Client: The site has an aspartate on a loop, next to strands bearing hydrophobic side chains. The target is UPF0235 protein CMH81_03230 from Nitrospirales, possibly one domain of it: MGRPLVATSQNSTIVTVRVLPRSSHDKICGVVDGIIRLRVSAPPVDGKANARCITLLSKELGIPVSAVQIMRGERSRVKLLRIQGMSEHEIFTKLE

The binder is a nanobody, numbered sequentially along its chain: QVQLQESGGGLVQAGDSLRLSCTTSGSISSITRVGWFRQAPGEEREFGASILISGYTKYADSVKGRFTISRDNAKNTVYLQMNSLKAEDTAVYYCAASGDGGLSPPSGVDYWGQGTQVTVSS

Predicted structure:
Amino acid sequence: MGRPLVATSQNSTIVTVRVLPRSSHDKICGVVDGIIRLRVSAPPVDGKANARCITLLSKELGIPVSAVQIMRGERSRVKLLRIQGMSEHEIFTKLE
Amino acid sequence: QVQLQESGGGLVQAGDSLRLSCTTSGSISSITRVGWFRQAPGEEREFGASILISGYTKYADSVKGRFTISRDNAKNTVYLQMNSLKAEDTAVYYCAASGDGGLSPPSGVDYWGQGTQVTVSS
């Protein structure tokens, strides 16, 4: 498992995501104190939840799924993600 | 089990700068946010600043622009750089940590340090 390519580090942002208890719909629940809150149709600690988080964020931010990478917390409800091509301000403004 | 060790407190004059350090040890992979609270004599402990594992920072209005929180992951240490200190900044400063990203209501603090005294004389 190699490290991500670092050629675009100036244009990437690290964010913290908290996966709330599952629901029937994948949705963004807002940003509170720097943490993106979301729900997905999978248990928060399930590997399927990871794929759904990536897809949901890709869709909501209007960026390709390849621009969203889980860096830490793959089996945790609190996950650290790297988002390419957007600043923290742009991300939070778009997710609310 | 997480332990928080503060250092860097002391007596300074108004206008001076001081840097506090908080080193975390133990089960630190569970920690998502570290911050500083302060308690002046006769007052309740109040939020000062915090930093999330993503690097996101938050400051109380009373310290914004004068205090800077930062983190050195290699040393598991969070710093509070305090510039332009005022007499009103006199307090015991406590390092605090949370595993769920809290540190403000309704989320709580999971771990507290012992506190370090900062005294700003005018």

Consultant: Every structure and binding effect here is computed, a model's judgment of the interface rather than a measurement. The aspartate is target D33, which the binder meets with R33 from CDR1 and Y56 and K58 from CDR2.

Client: The first step is L52Y, S54Y and Y56E, all in CDR2. L52 lies against target T16, G34 and I35, S54 against target I14 and V15, and Y56 against target D33, G34 and F92.

Consultant: Predicted binding is greatly reduced. The model cannot place the binder reliably. Added bulk and a new acid near target D33 are both suspects.

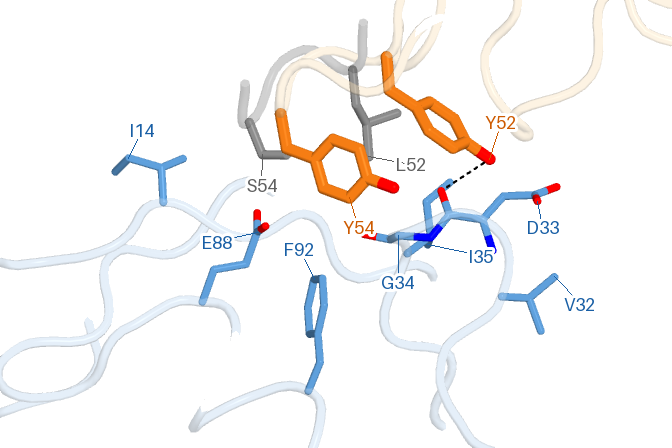
L52Y and S54Y near target I14, G34 and I35, with old side chains gray, new ones orange and target residues blue. The close-ups each come from a single predicted structure, whose polar contacts are dashed; the discussion ignores those that don't recur across predictions.

Client: What about R33Y, L52I and Y56E? Besides those CDR2 contacts, this affects R33, which hydrogen-bonds to the backbone of target D33.

Consultant: The calculation strongly disfavors it, and no dependable complex emerges. Both steps share Y56E, but neither isolates it.

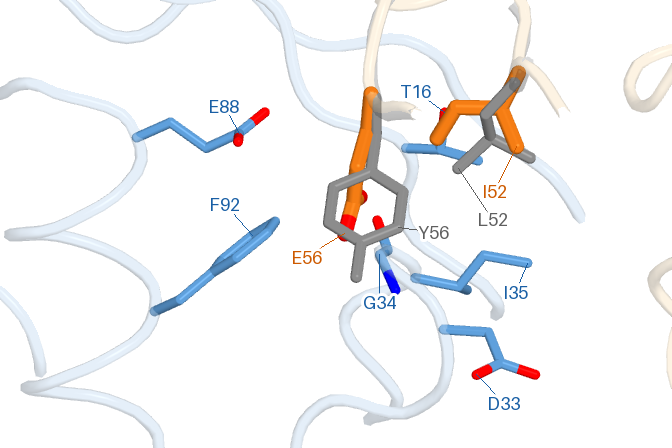
Y56E and L52I overlaid on the earlier pose, near target D33, I35 and F92.

Client: Next come L52W, K58N and G101I. K58 forms a salt bridge with target D33, and G101, in CDR3, grazes target I35.

Consultant: This is expected to be a much weaker binder. Its placement is uncertain; crowding or the missing positive charge could be responsible.

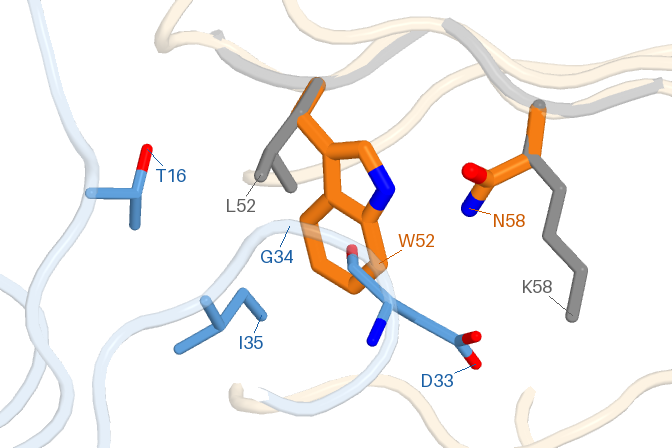
L52W and K58N overlaid on the earlier pose, near target D33 and I35.

Client: And S54R alone, replacing the serine beside target I14 and V15?

Consultant: It is predicted to bind far worse. There is no trustworthy pose, but a long, charged side chain probably fits poorly against that strand.

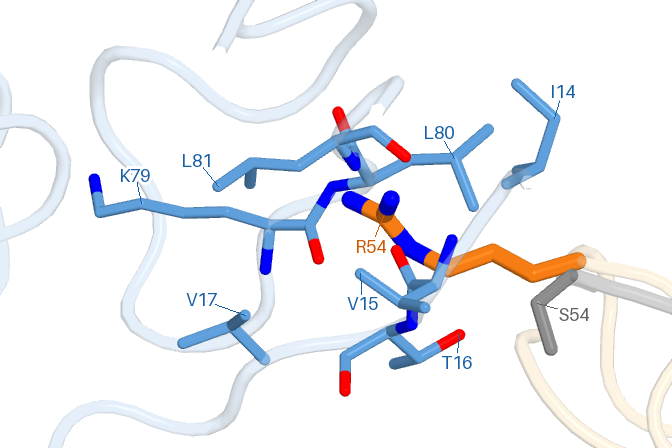
S54R overlaid on the earlier pose, near target I14, V15 and L80.

Client: How does L52E fare, where leucine meets target T16, G34 and I35?

Consultant: By the model, it is much less likely to bind. The arrangement becomes unreliable, perhaps because burying a carboxylate against a largely nonpolar patch is costly.

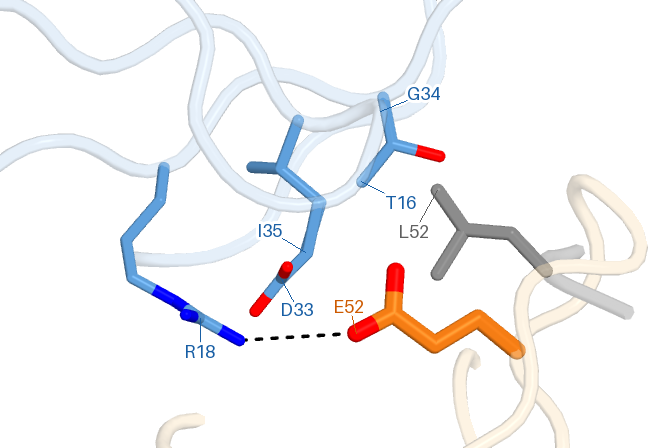
L52E near target T16, G34 and I35.

Client: Now V34M in CDR1, with G99L and P105G in CDR3. None of the original residues touches the target consistently.

Consultant: Predicted binding is reduced. The replacements make no lasting contact either, although binder I53 now reaches target T16 and S54 gains a backbone hydrogen bond to it. Those gains don't explain the decline; altered loop shape might.

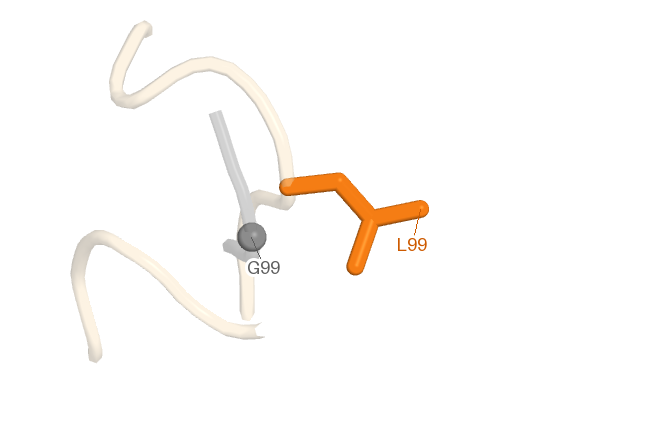
G99L, with no target residue close enough to draw.

Client: What of R33K, at the arginine bonded to target D33's backbone?

Consultant: It is heavily disfavored by the calculation, with no settled pose. Lysine keeps the charge, so charge alone apparently does not account for this position's behavior.

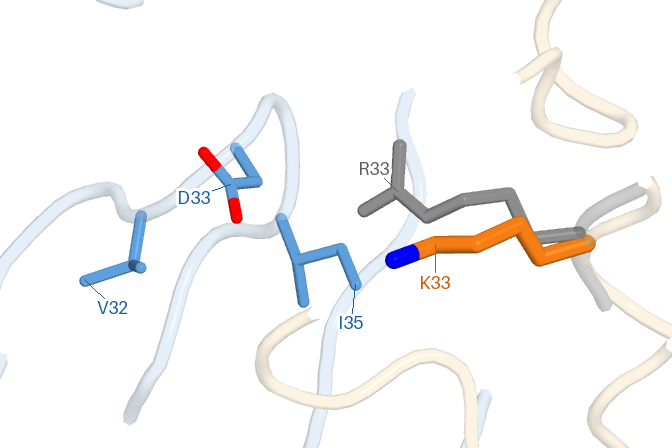
R33K near target V32, D33 and I35.

Client: Take S54T, K58H and S104K. S54 touches target I14 and V15, K58 pairs with target D33, and S104, in CDR3, has no regular partner.

Consultant: That is expected to be a weaker binder. T54 keeps serine's contacts, H58 only brushes target D33, and K104 takes over the salt bridge, while L52 loses target T16. The relocated charge may be an imperfect replacement, or threonine too bulky.

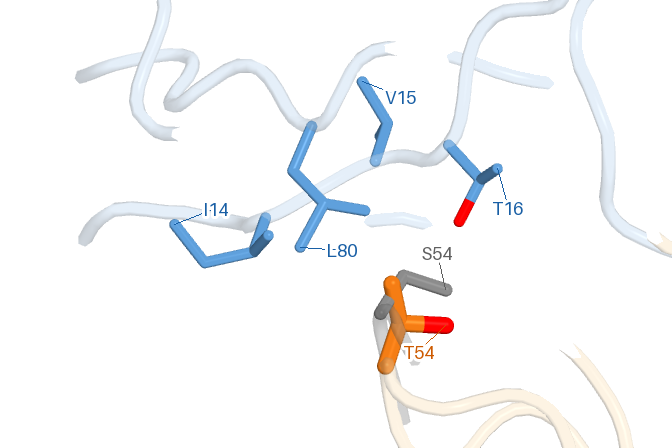
S54T near target I14, V15 and T16.

Client: And L52Y by itself, at the leucine facing target T16, G34 and I35?

Consultant: Predicted binding falls sharply. The model finds no convincing fit, suggesting that the ring needs more room than leucine's space offers.

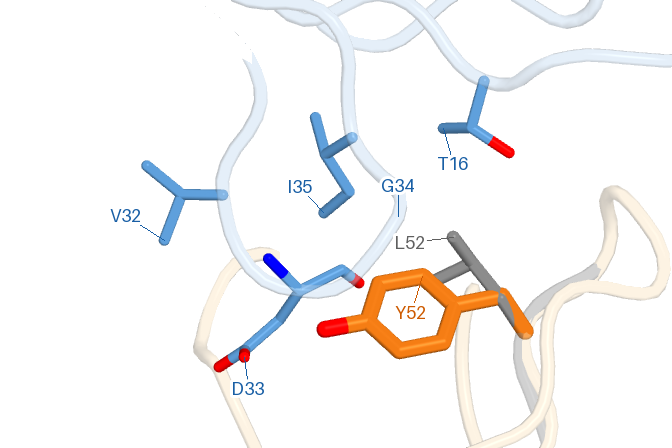
L52Y overlaid on the earlier pose, near target T16, G34 and I35.

Client: Then Y56R, G101A and V109E? Y56 covers target D33, G34 and F92, G101 skims target I35, and V109, in CDR3, lacks a stable contact.

Consultant: The variant is far less likely to bind, by the model, and its position is unresolved. Losing the ring beside target F92 may matter, though either CDR3 substitution could contribute.

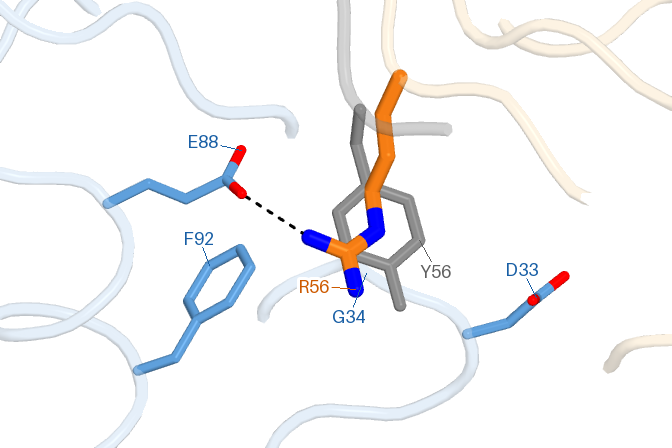
Y56R near target D33, E88 and F92.

Client: Consider I53L, S54D and Y56W. In CDR2, I53 rests against target L80, S54 against target I14 and V15, and Y56 against target D33, G34 and F92.

Consultant: Together they are predicted to bind much worse, without a credible pose. Aspartate beside hydrophobic residues is a plausible cause, but the three effects cannot be separated.

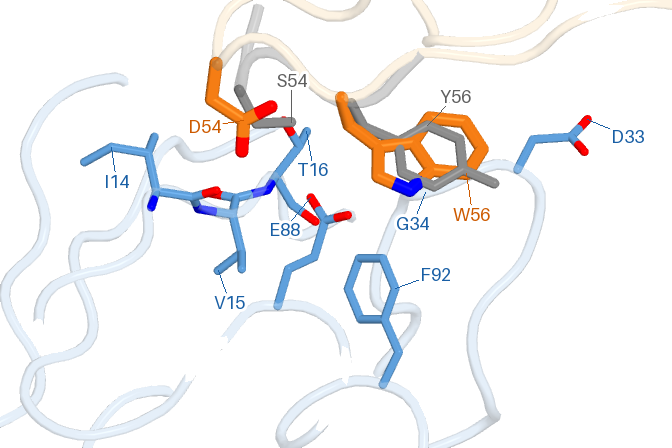
Y56W and S54D overlaid on the earlier pose, near target I14, V15 and F92.

Client: What does S54A do, removing the hydroxyl next to target I14 and V15?

Consultant: Predicted binding is improved, and this becomes the running best. Alanine keeps both contacts, although L52 loses target T16 and I53 loosens from target L80. A small nonpolar group probably suits this spot because it needs no hydrogen-bond partner.

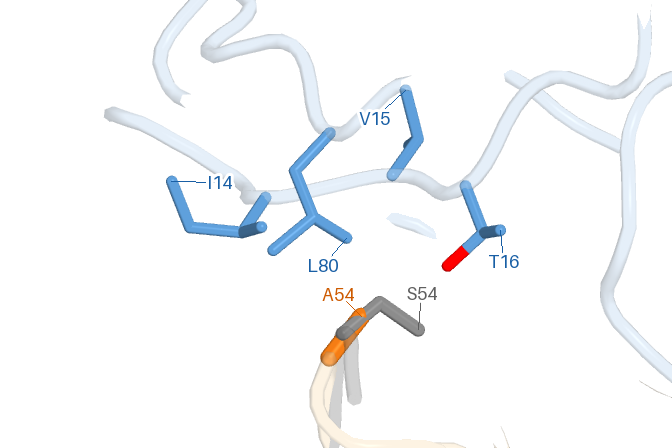
S54A near target I14, V15 and T16.

Client: With A54 carried forward, what about T32I, R33L and I53L? T32, in CDR1, touches target V78, R33 bonds to target D33's backbone, and I53 now just grazes target L80.

Consultant: Predicted binding is essentially unchanged, so the running best stands. I32 retains target V78, L53 sits more firmly against target L80, and L33 has no persistent contact. Gains may offset losses. The arginine is evidently dispensable in this combination, which leaves the R33K result unexplained.

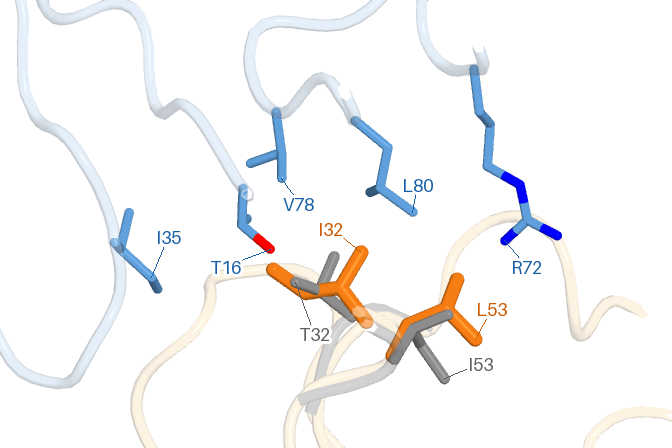
T32I and I53L near target V78 and L80.

Client: And S29M in CDR1, where serine lightly touches target R72?

Consultant: The calculation has no real preference, so it is not kept. Methionine reaches target G2 and R72, but those contacts may be too peripheral to help.

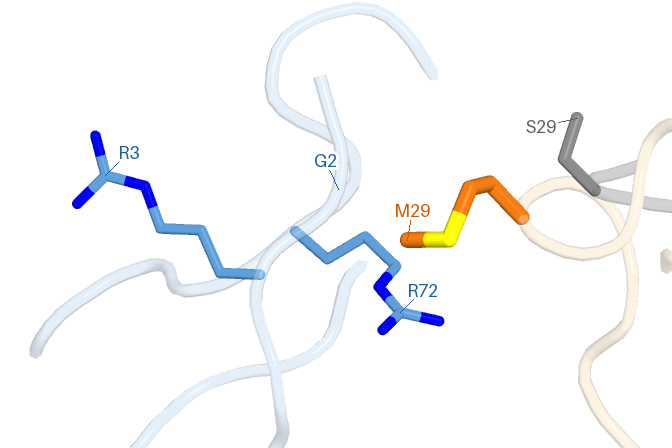
S29M near target G2, R3 and R72.

Client: How about D100Y in CDR3? The aspartate makes a backbone hydrogen bond with target R18.

Consultant: It is expected to be a far weaker binder, and the model cannot settle on a complex. A backbone bond need not depend on the side chain, so the cause may be added bulk or lost negative charge near the target's arginines.

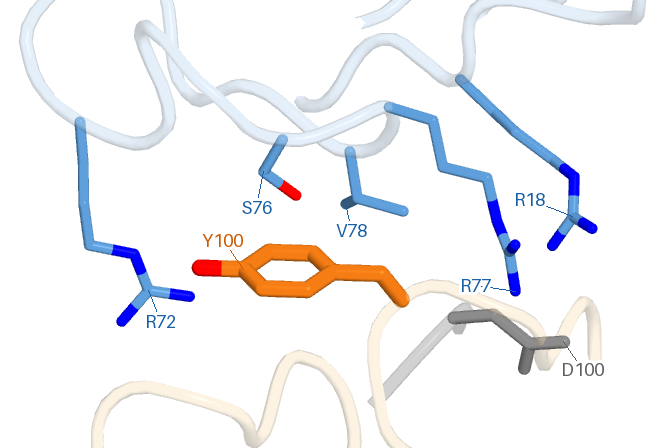
D100Y overlaid on the earlier pose, near target R18, R72 and R77.

Client: What happens with Y56N, at the tyrosine spanning target D33, G34 and F92?

Consultant: Predicted binding is severely reduced. No reliable pose remains. A short polar amide probably cannot cover the surface that an aromatic ring does.

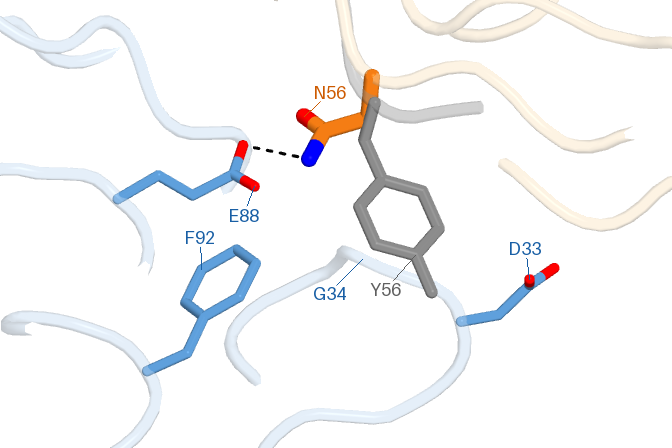
Y56N near target D33, G34 and F92.

Client: Now S29R, Y56W and G99K. S29 brushes target R72, Y56 lies over target D33, G34 and F92, and G99 brushes target V78.

Consultant: The combination is favored by the calculation and becomes the running best. W56 keeps tyrosine's partners, R29 lies against target R72 despite their like charges, and K99 still only skims target V78. The broader ring may cover its patch better, but no substitution earns individual credit, and W56 also appeared in a strongly disfavored combination.

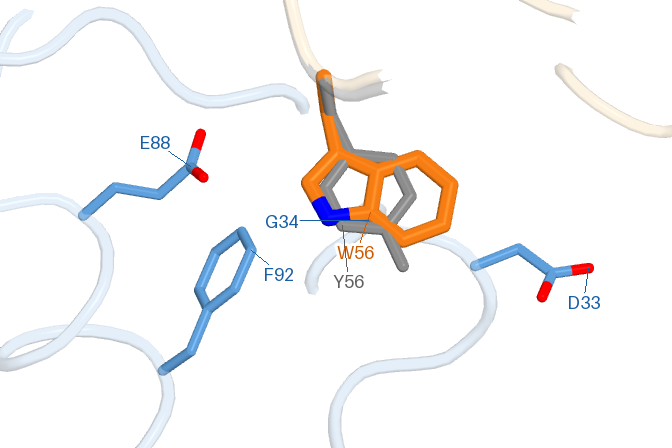
Y56W near target D33, G34 and F92.

Client: On that background, what about L52F? The leucine now contacts target G34 and I35.

Consultant: It is predicted to bind far worse, with no dependable placement. Phenylalanine is hydrophobic too, so shape and size seem to matter here as well as polarity.

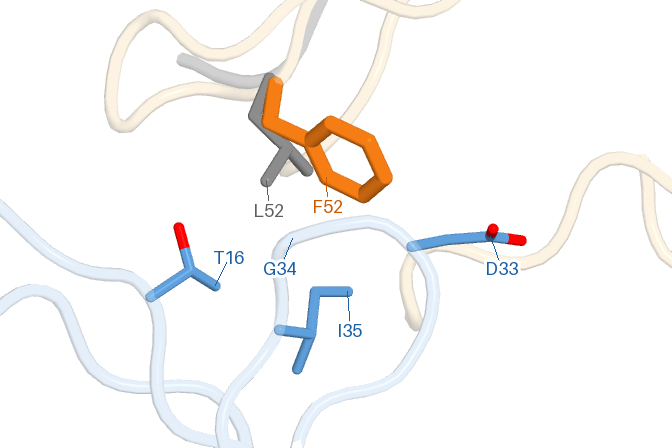
L52F overlaid on the earlier pose, near target T16, G34 and I35.

Client: Which design is best overall?

Consultant: The one carrying S29R, S54A, Y56W and G99K. It is expected to be a stronger binder than the start, with moderate confidence in its modelled interface: QVQLQESGGGLVQAGDSLRLSCTTSGSIRSITRVGWFRQAPGEEREFGASILIAGWTKYADSVKGRFTISRDNAKNTVYLQMNSLKAEDTAVYYCAASKDGGLSPPSGVDYWGQGTQVTVSS

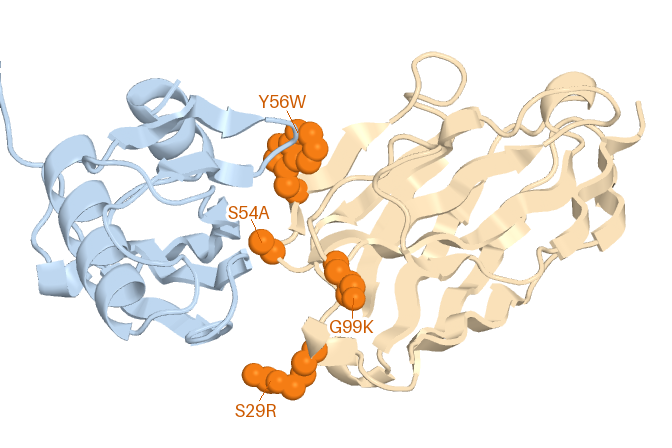
The final complex, with the target pale blue, the binder pale orange and side chains that differ from the start as orange spheres.

Client: So what does this target want from a binder?

Consultant: The predictions favor an interface centered on CDR2: leucine at 52 against target G34 and I35, a small nonpolar alanine at 54 against target I14 and V15, and an aromatic ring at 56 over target D33, G34 and F92. They favor keeping D100, which forms a salt bridge with target R77 in the final design. K58 pairs with target D33 and looks worth keeping, though it was never changed alone. Binder R33 bonds to that aspartate's backbone and T32 touches target V78, but both could be replaced in one combination without predicted loss.

The calculation argues against aromatic rings or glutamate at 52, arginine at 54, asparagine at 56, tyrosine at 100 and lysine at 33. Extra contacts alone, as with methionine at 29, need not improve predicted binding.